The surface we are looking at is mostly helical, a patch of aliphatic and aromatic side chains with a few polar groups and two loop prolines among them. It belongs to a bacterial DUF4258 domain-containing protein, and the binder covering it is a nanobody.

Here is the target: MNMTTHATVRCQQRAIPPILVDLLLQFGSQESAPGNARKVFFDKAARRRVKAYAGPLARALDEHLDVYAIVAGDDTIVTAGHRTEPIRRN

And here is the starting nanobody: EVQLVESGGGLVQPGRSLTLSCAASGFDVSTLQMGWYRQAPGKQRELVAAILREFTSYADSVKGRFTISRDNAKNSIYLQMNSLRPEDTALYYCAAKTRSQTEYVYWGQGTQVTVSS

Folding the sequences together gives this model.
Amino acid sequence: MNMTTHATVRCQQRAIPPILVDLLLQFGSQESAPGNARKVFFDKAARRRVKAYAGPLARALDEHLDVYAIVAGDDTIVTAGHRTEPIRRN
Amino acid sequence: EVQLVESGGGLVQPGRSLTLSCAASGFDVSTLQMGWYRQAPGKQRELVAAILREFTSYADSVKGRFTISRDNAKNSIYLQMNSLRPEDTALYYCAAKTRSQTEYVYWGQGTQVTVSS
């Protein structure tokens, strides 16, 4: 997992553990963003995938899943943050 | 080659403590979900504790008595078992998932814990 200096600073400032960014890359849902970037996030479907993987750990993770990341075309993490509302798929 | 090697089992009296160790090779314990399972004779194998990075989970029957932990330098996980009871008697297994699997796919040989007067 490659992160820009900016993304590293944002994770620290926003108290986002690196494991949550790893889970976003592995199980997150995606939508396109400008510049061949993509936004990755946990919608209902992605939360089901995380729960299947985490099994008994899913409950411990639940309160941390309101996060997103912006990922460049080369899979570099550009930034990460907290969400205030669920992302709806069309 | 992935290997998991458990140690630390034995015969102990009720109320005593025991620490199990699981040494891993072929992968980094900090990157995968790992857990301790146990199987008593004639019973199904059951999850006792699981760990992924800083997150842990425990079976209700062991909460407050058992603690799972990880030592990245020794590439190992541990199960500290306090206030042991006869019903904790079982073969204890260390297990790990891959990043792409929902089931535990790597298993150790097991270490026997017997709690008896």

Every structure and outcome that follows is a computed prediction, untested by experiment. Residues are numbered sequentially along each chain, with no antibody numbering scheme. Each round makes one change to the incumbent, our best design so far, and the change carries forward only if the variant ranks higher.

We begin in the binder's CDR2 with E54W, and the result is a loss of predicted affinity. The glutamate only grazes the target's P17 and I19, yet with tryptophan the nanobody can no longer be placed reliably. Such faint contacts do not explain the loss.

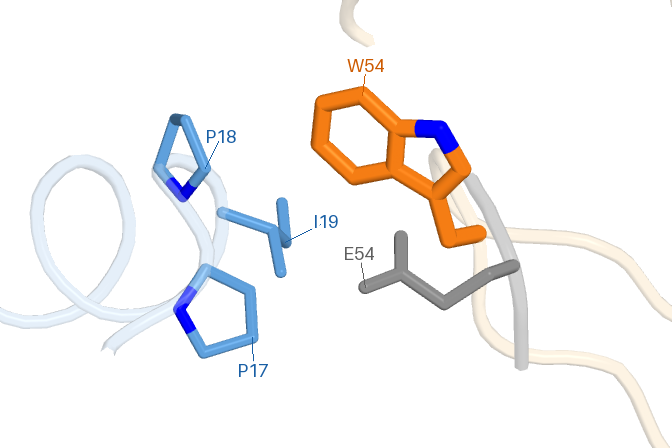
E54W beside target P17, P18 and I19, with the old side chain in gray, the new one in orange and target residues in blue. Throughout, dashed lines are the polar contacts of just the one model drawn; the text counts only contacts that most of the models share.

The L52I variant's modelled grip is about the same as the incumbent's. This CDR2 leucine rests against the target's I19. Isoleucine keeps that contact and also reaches target L57, while binder R99 gains a salt bridge to target D22. Either aliphatic shape seems to serve, and we keep leucine.

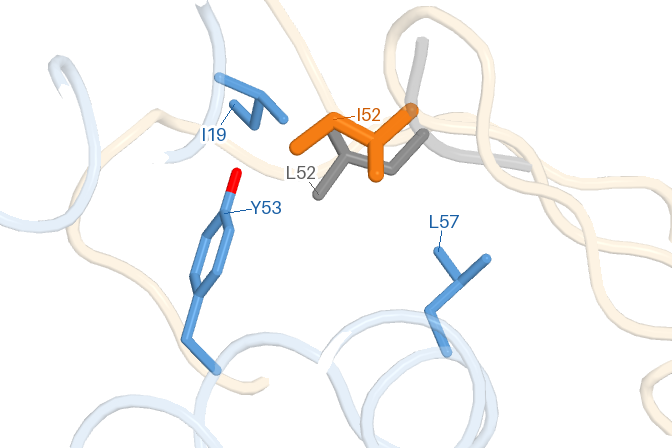
L52I with target I19, Y53 and L57.

The predicted consequence of F55R, also in CDR2, is weakened binding. The phenylalanine lies among the target's I19, A60, L61 and H64, whereas the arginine variant finds no dependable position. A charged group is probably a poor substitute for a ring in such largely nonpolar surroundings.

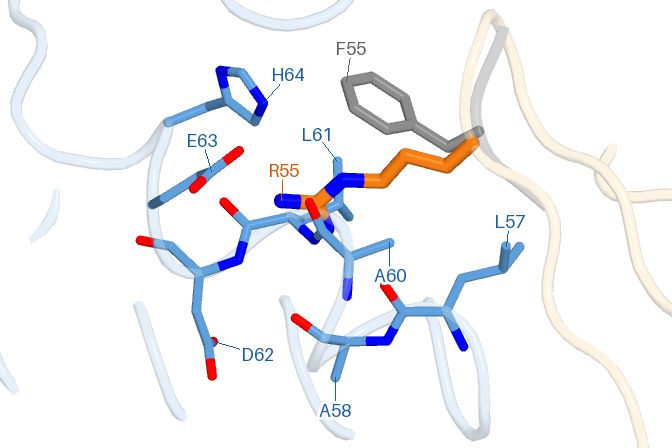
F55R laid onto the earlier design's pose, near target L57, A60, L61 and H64.

Looking at R99S, in CDR3, the computed verdict is neutral. Arginine leans on the target's Q26 and hydrogen-bonds to it. Serine only brushes target Q26, F27 and Y53, and binder Q33 loses touch with target A54. Apparently the arginine's hydrogen bond is worth little overall.

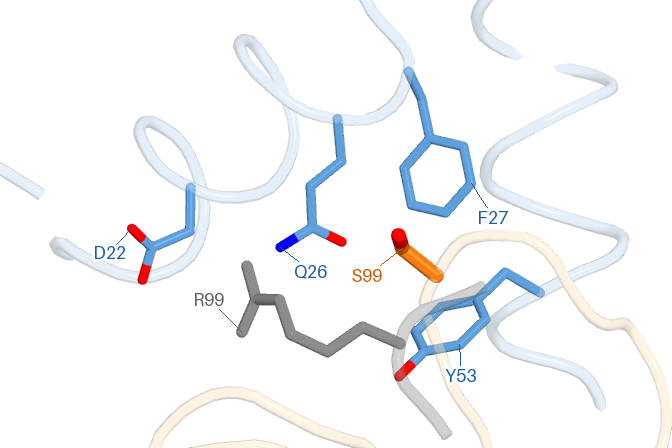
R99S with target D22, Q26, F27 and Y53.

With R99K, predicted affinity stays about where it was. Lysine retains the positive charge and the contact with target Q26 but gives up the hydrogen bond, which again looks dispensable. The starting design remains the incumbent.

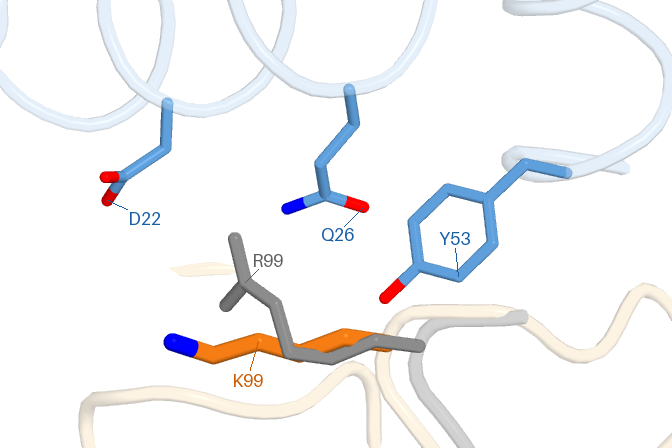
R99K with target D22, Q26 and Y53.

If we make S57M in CDR2, the nanobody is expected to bind about as strongly. Serine sits against the target's P56 and L57 and hydrogen-bonds to the backbone of that proline. Methionine touches both without the bond, so its added nonpolar surface may roughly repay what is lost.

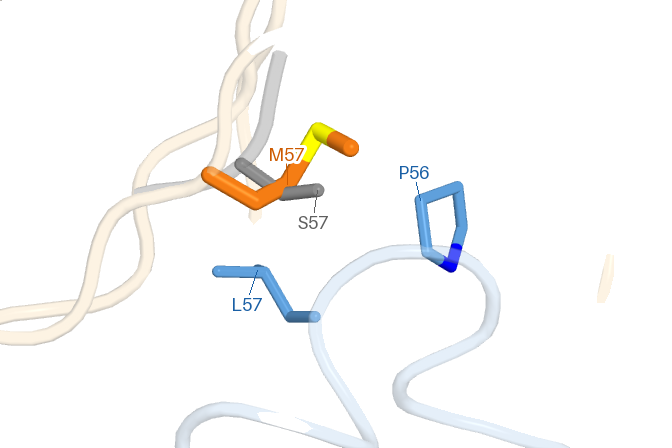
S57M beside target P56 and L57.

Back at binder position 54, E54R gives a loss of predicted affinity. In place of glutamate's glancing contact with target P17 and I19, we get no trustworthy complex. Arginine and tryptophan both add bulk and remove a negative charge, and either could matter, but the contacts cannot tell us which.

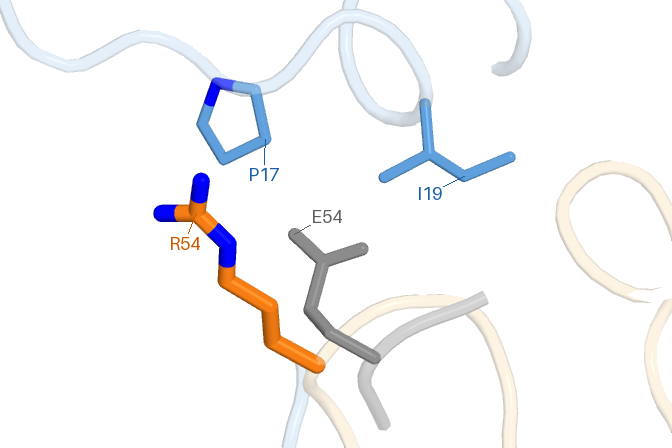
E54R beside target P17 and I19.

The Q33T variant's modelled grip is looser than before. This CDR1 glutamine hydrogen-bonds to the backbone of target Y53 and lies against that residue, A54 and L57. With threonine the binding arrangement becomes uncertain, plausibly because a short, branched side chain cannot reach as far.

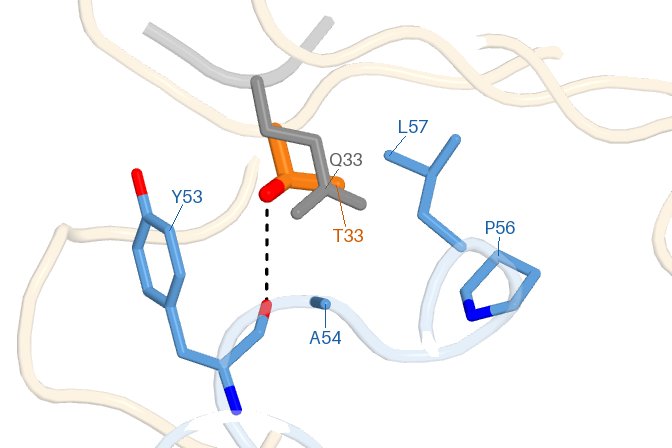
Q33T with target Y53, A54, P56 and L57.

For Q33H, the predicted consequence is weakened binding. Histidine can donate a hydrogen bond, yet no convincing pose takes the place of glutamine's hold on the target's Y53 backbone. Together, the two variants suggest that the site needs the reach and flexibility of glutamine as well as its polarity.

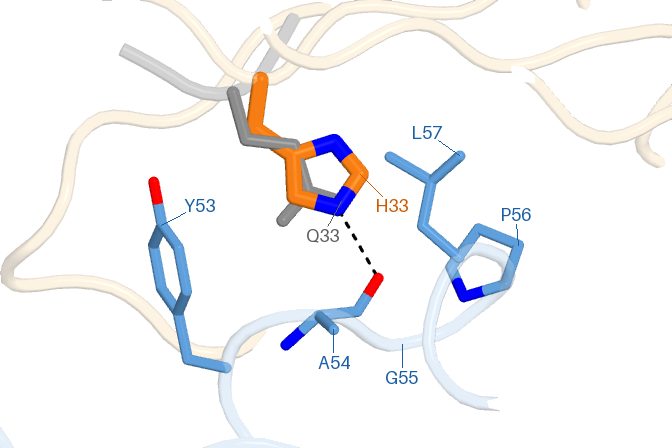
Q33H with the target stretch from Y53 to L57.

Looking at S57A, the computed verdict is favorable. Alanine gives up both the hydrogen bond and the contact with target P56, keeping only target L57. Elsewhere, binder F55 picks up target P17, and binder R53 loses its salt bridge to target D22. Since methionine merely tied with serine, this spot may prefer a side chain that is both nonpolar and small, letting CDR2 settle differently. The S57A variant becomes the incumbent.

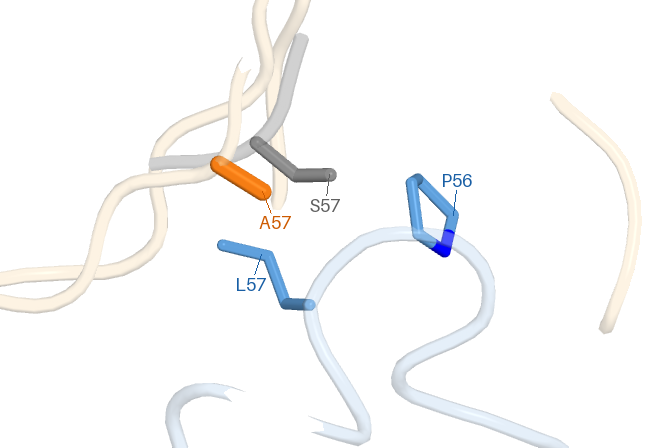
S57A beside target P56 and L57.

With K97W, in CDR3, predicted affinity falls. Lysine lies along the target's Y53 and hydrogen-bonds to its backbone, while the tryptophan variant cannot be positioned with any certainty. A rigid, bulky ring probably cannot copy a flexible chain with a donor at its tip.

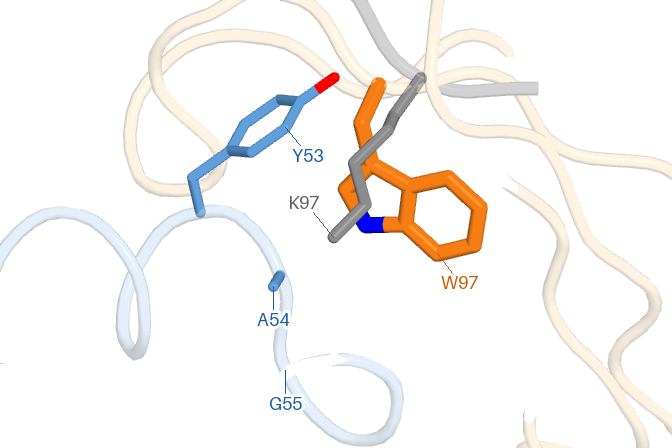
K97W with target Y53, A54 and G55.

If we make T56L in CDR2, the nanobody is expected to bind about as strongly as the incumbent. Threonine and leucine alike only skim the target's L57 and A60, so the extra hydrophobic surface seems to go unused. Binder F55 loses target P17 at no evident cost, and threonine stays.

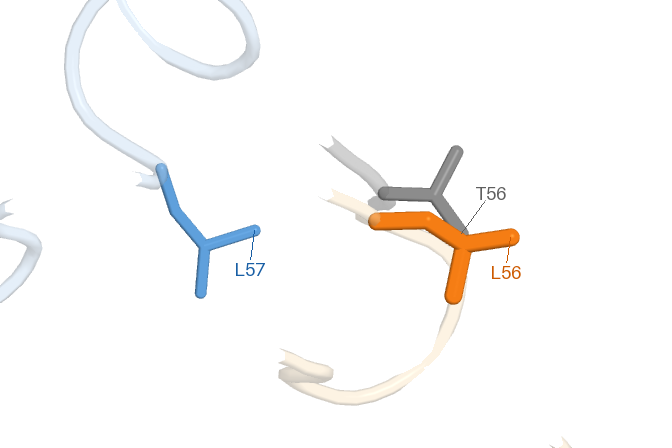
T56L beside target L57.

The CDR3 change S100P brings a loss of predicted affinity. Serine hardly meets target Q26, whereas proline settles against target F27. Binder R53 regains its salt bridge to target D22, and binder F55 loses target P17. These contacts do not clearly account for the result, though proline may restrict the loop to a less suitable shape.

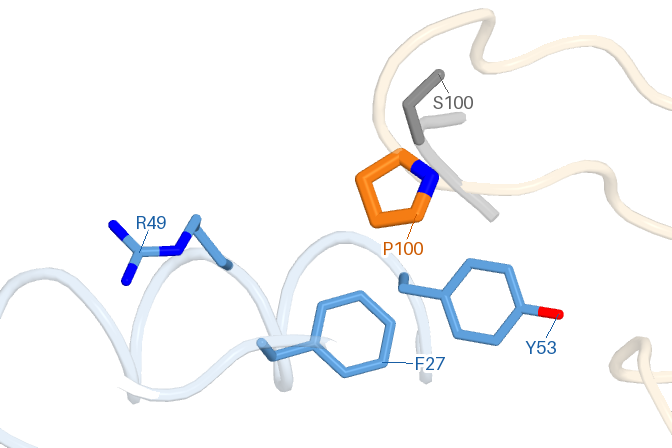
S100P with the old binder laid onto the new pose, near target F27, R49 and Y53.

The R53G variant's modelled grip is far tighter than before. This CDR2 arginine rests on the target's I19, and in the incumbent it has no salt bridge. Glycine scarcely reaches I19, but its neighbor, binder L52, now meets target L23 and Y53. Removing a large charged side chain, or freeing the backbone, may let that leucine sit deeper in the nonpolar patch, so the benefit of a change can appear next door. The new incumbent carries S57A and R53G.

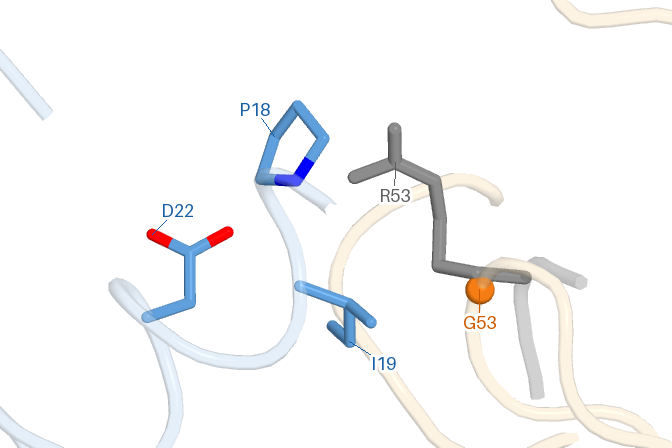
R53G with target P18, I19 and D22.

The predicted consequence of F55G is greatly weakened binding. In the incumbent, the ring contacts the target's I19, L20, A60, L61 and H64. Glycine manages only a light touch on target L57 and A60. Binder L52 also loses target L23, and binder Q33 loses a hydrogen bond to the backbone of target A54. Taken with F55R, this suggests that the ring anchors the surrounding interface.

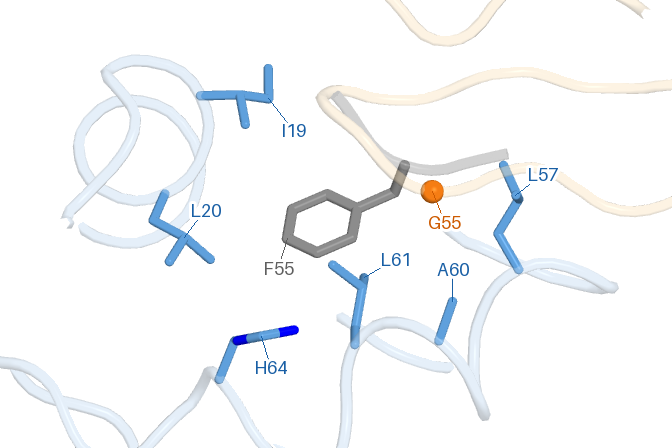
F55G among target I19, L20, L57, A60, L61 and H64.

Looking at R99M, the computed verdict is favorable. Arginine by now contacts only the target's Q26, while methionine spreads across I19, D22, L23, Q26, F27 and Y53. The gain comes even though binder Q33 loses its hydrogen bond to the target's A54 backbone. Serine and lysine made no difference here, albeit in an earlier incumbent, so nonpolar packing is the likely advantage. R99M joins the incumbent.

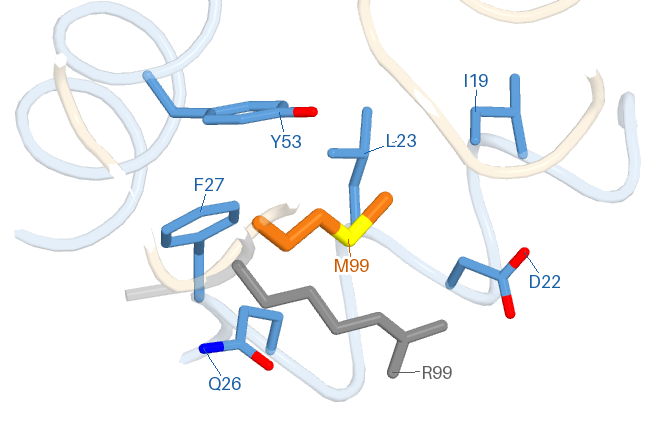
R99M among target I19, D22, L23, Q26, F27 and Y53.

With M99L, predicted affinity stays about where it was. Leucine keeps the target's D22, Q26 and Y53 but lets go of I19, L23 and F27. Hydrophobic character may therefore matter more here than the exact set of neighbors. We keep methionine.

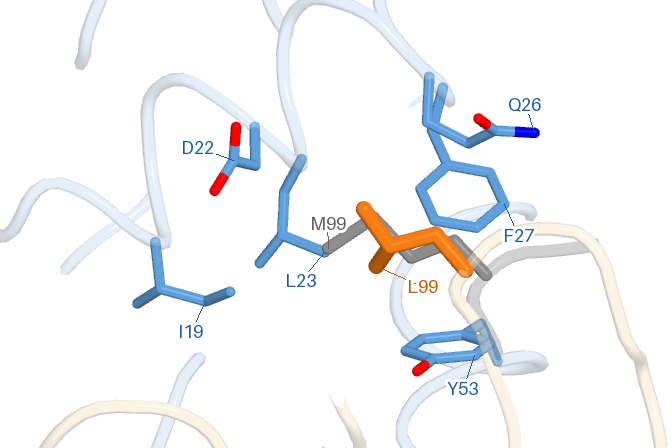
M99L among target I19, D22, L23, Q26, F27 and Y53.

The best design of the series thus combines R53G, S57A and R99M. It ranks far above the start, and its interface is predicted with confidence.

Here is its sequence: EVQLVESGGGLVQPGRSLTLSCAASGFDVSTLQMGWYRQAPGKQRELVAAILGEFTAYADSVKGRFTISRDNAKNSIYLQMNSLRPEDTALYYCAAKTMSQTEYVYWGQGTQVTVSS

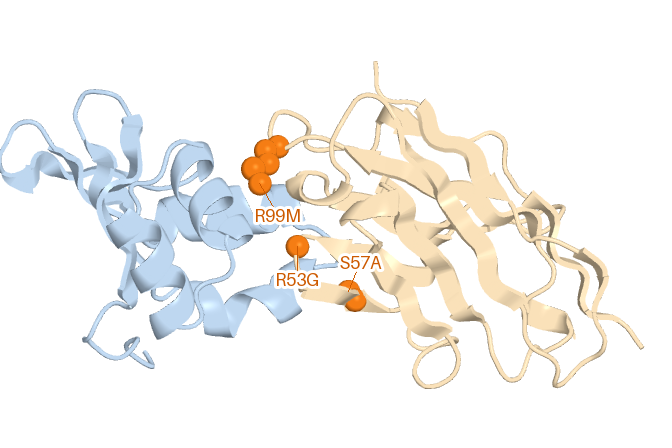
The whole final complex, with the target in pale blue, the binder in pale orange and the side chains that differ from the start as orange spheres.

So what does this target want from a binder? The predictions favor nonpolar cover for its helices. That means the binder's aromatic F55 against target I19, L20, A60, L61 and H64, leucine or isoleucine at binder position 52 beside target I19, and methionine or leucine at binder position 99 near target Q26 and Y53. The framework's L47 and A50 add contacts with target P56 and L57, though neither is varied here. For polar contacts, the predictions favor the binder's long, flexible Q33 and K97, both hydrogen-bonded to the backbone of target Y53.

They also favor small residues beside the CDR2 anchors, with glycine at binder position 53 and alanine at 57, while the salt bridge to target D22 and the hydrogen bond to target Q26 appear expendable. On the binder, they count against trading F55 for a charged or tiny residue, replacing Q33 with threonine or histidine, putting tryptophan at 97 or proline at 100, and swapping E54 for something as large as tryptophan or arginine.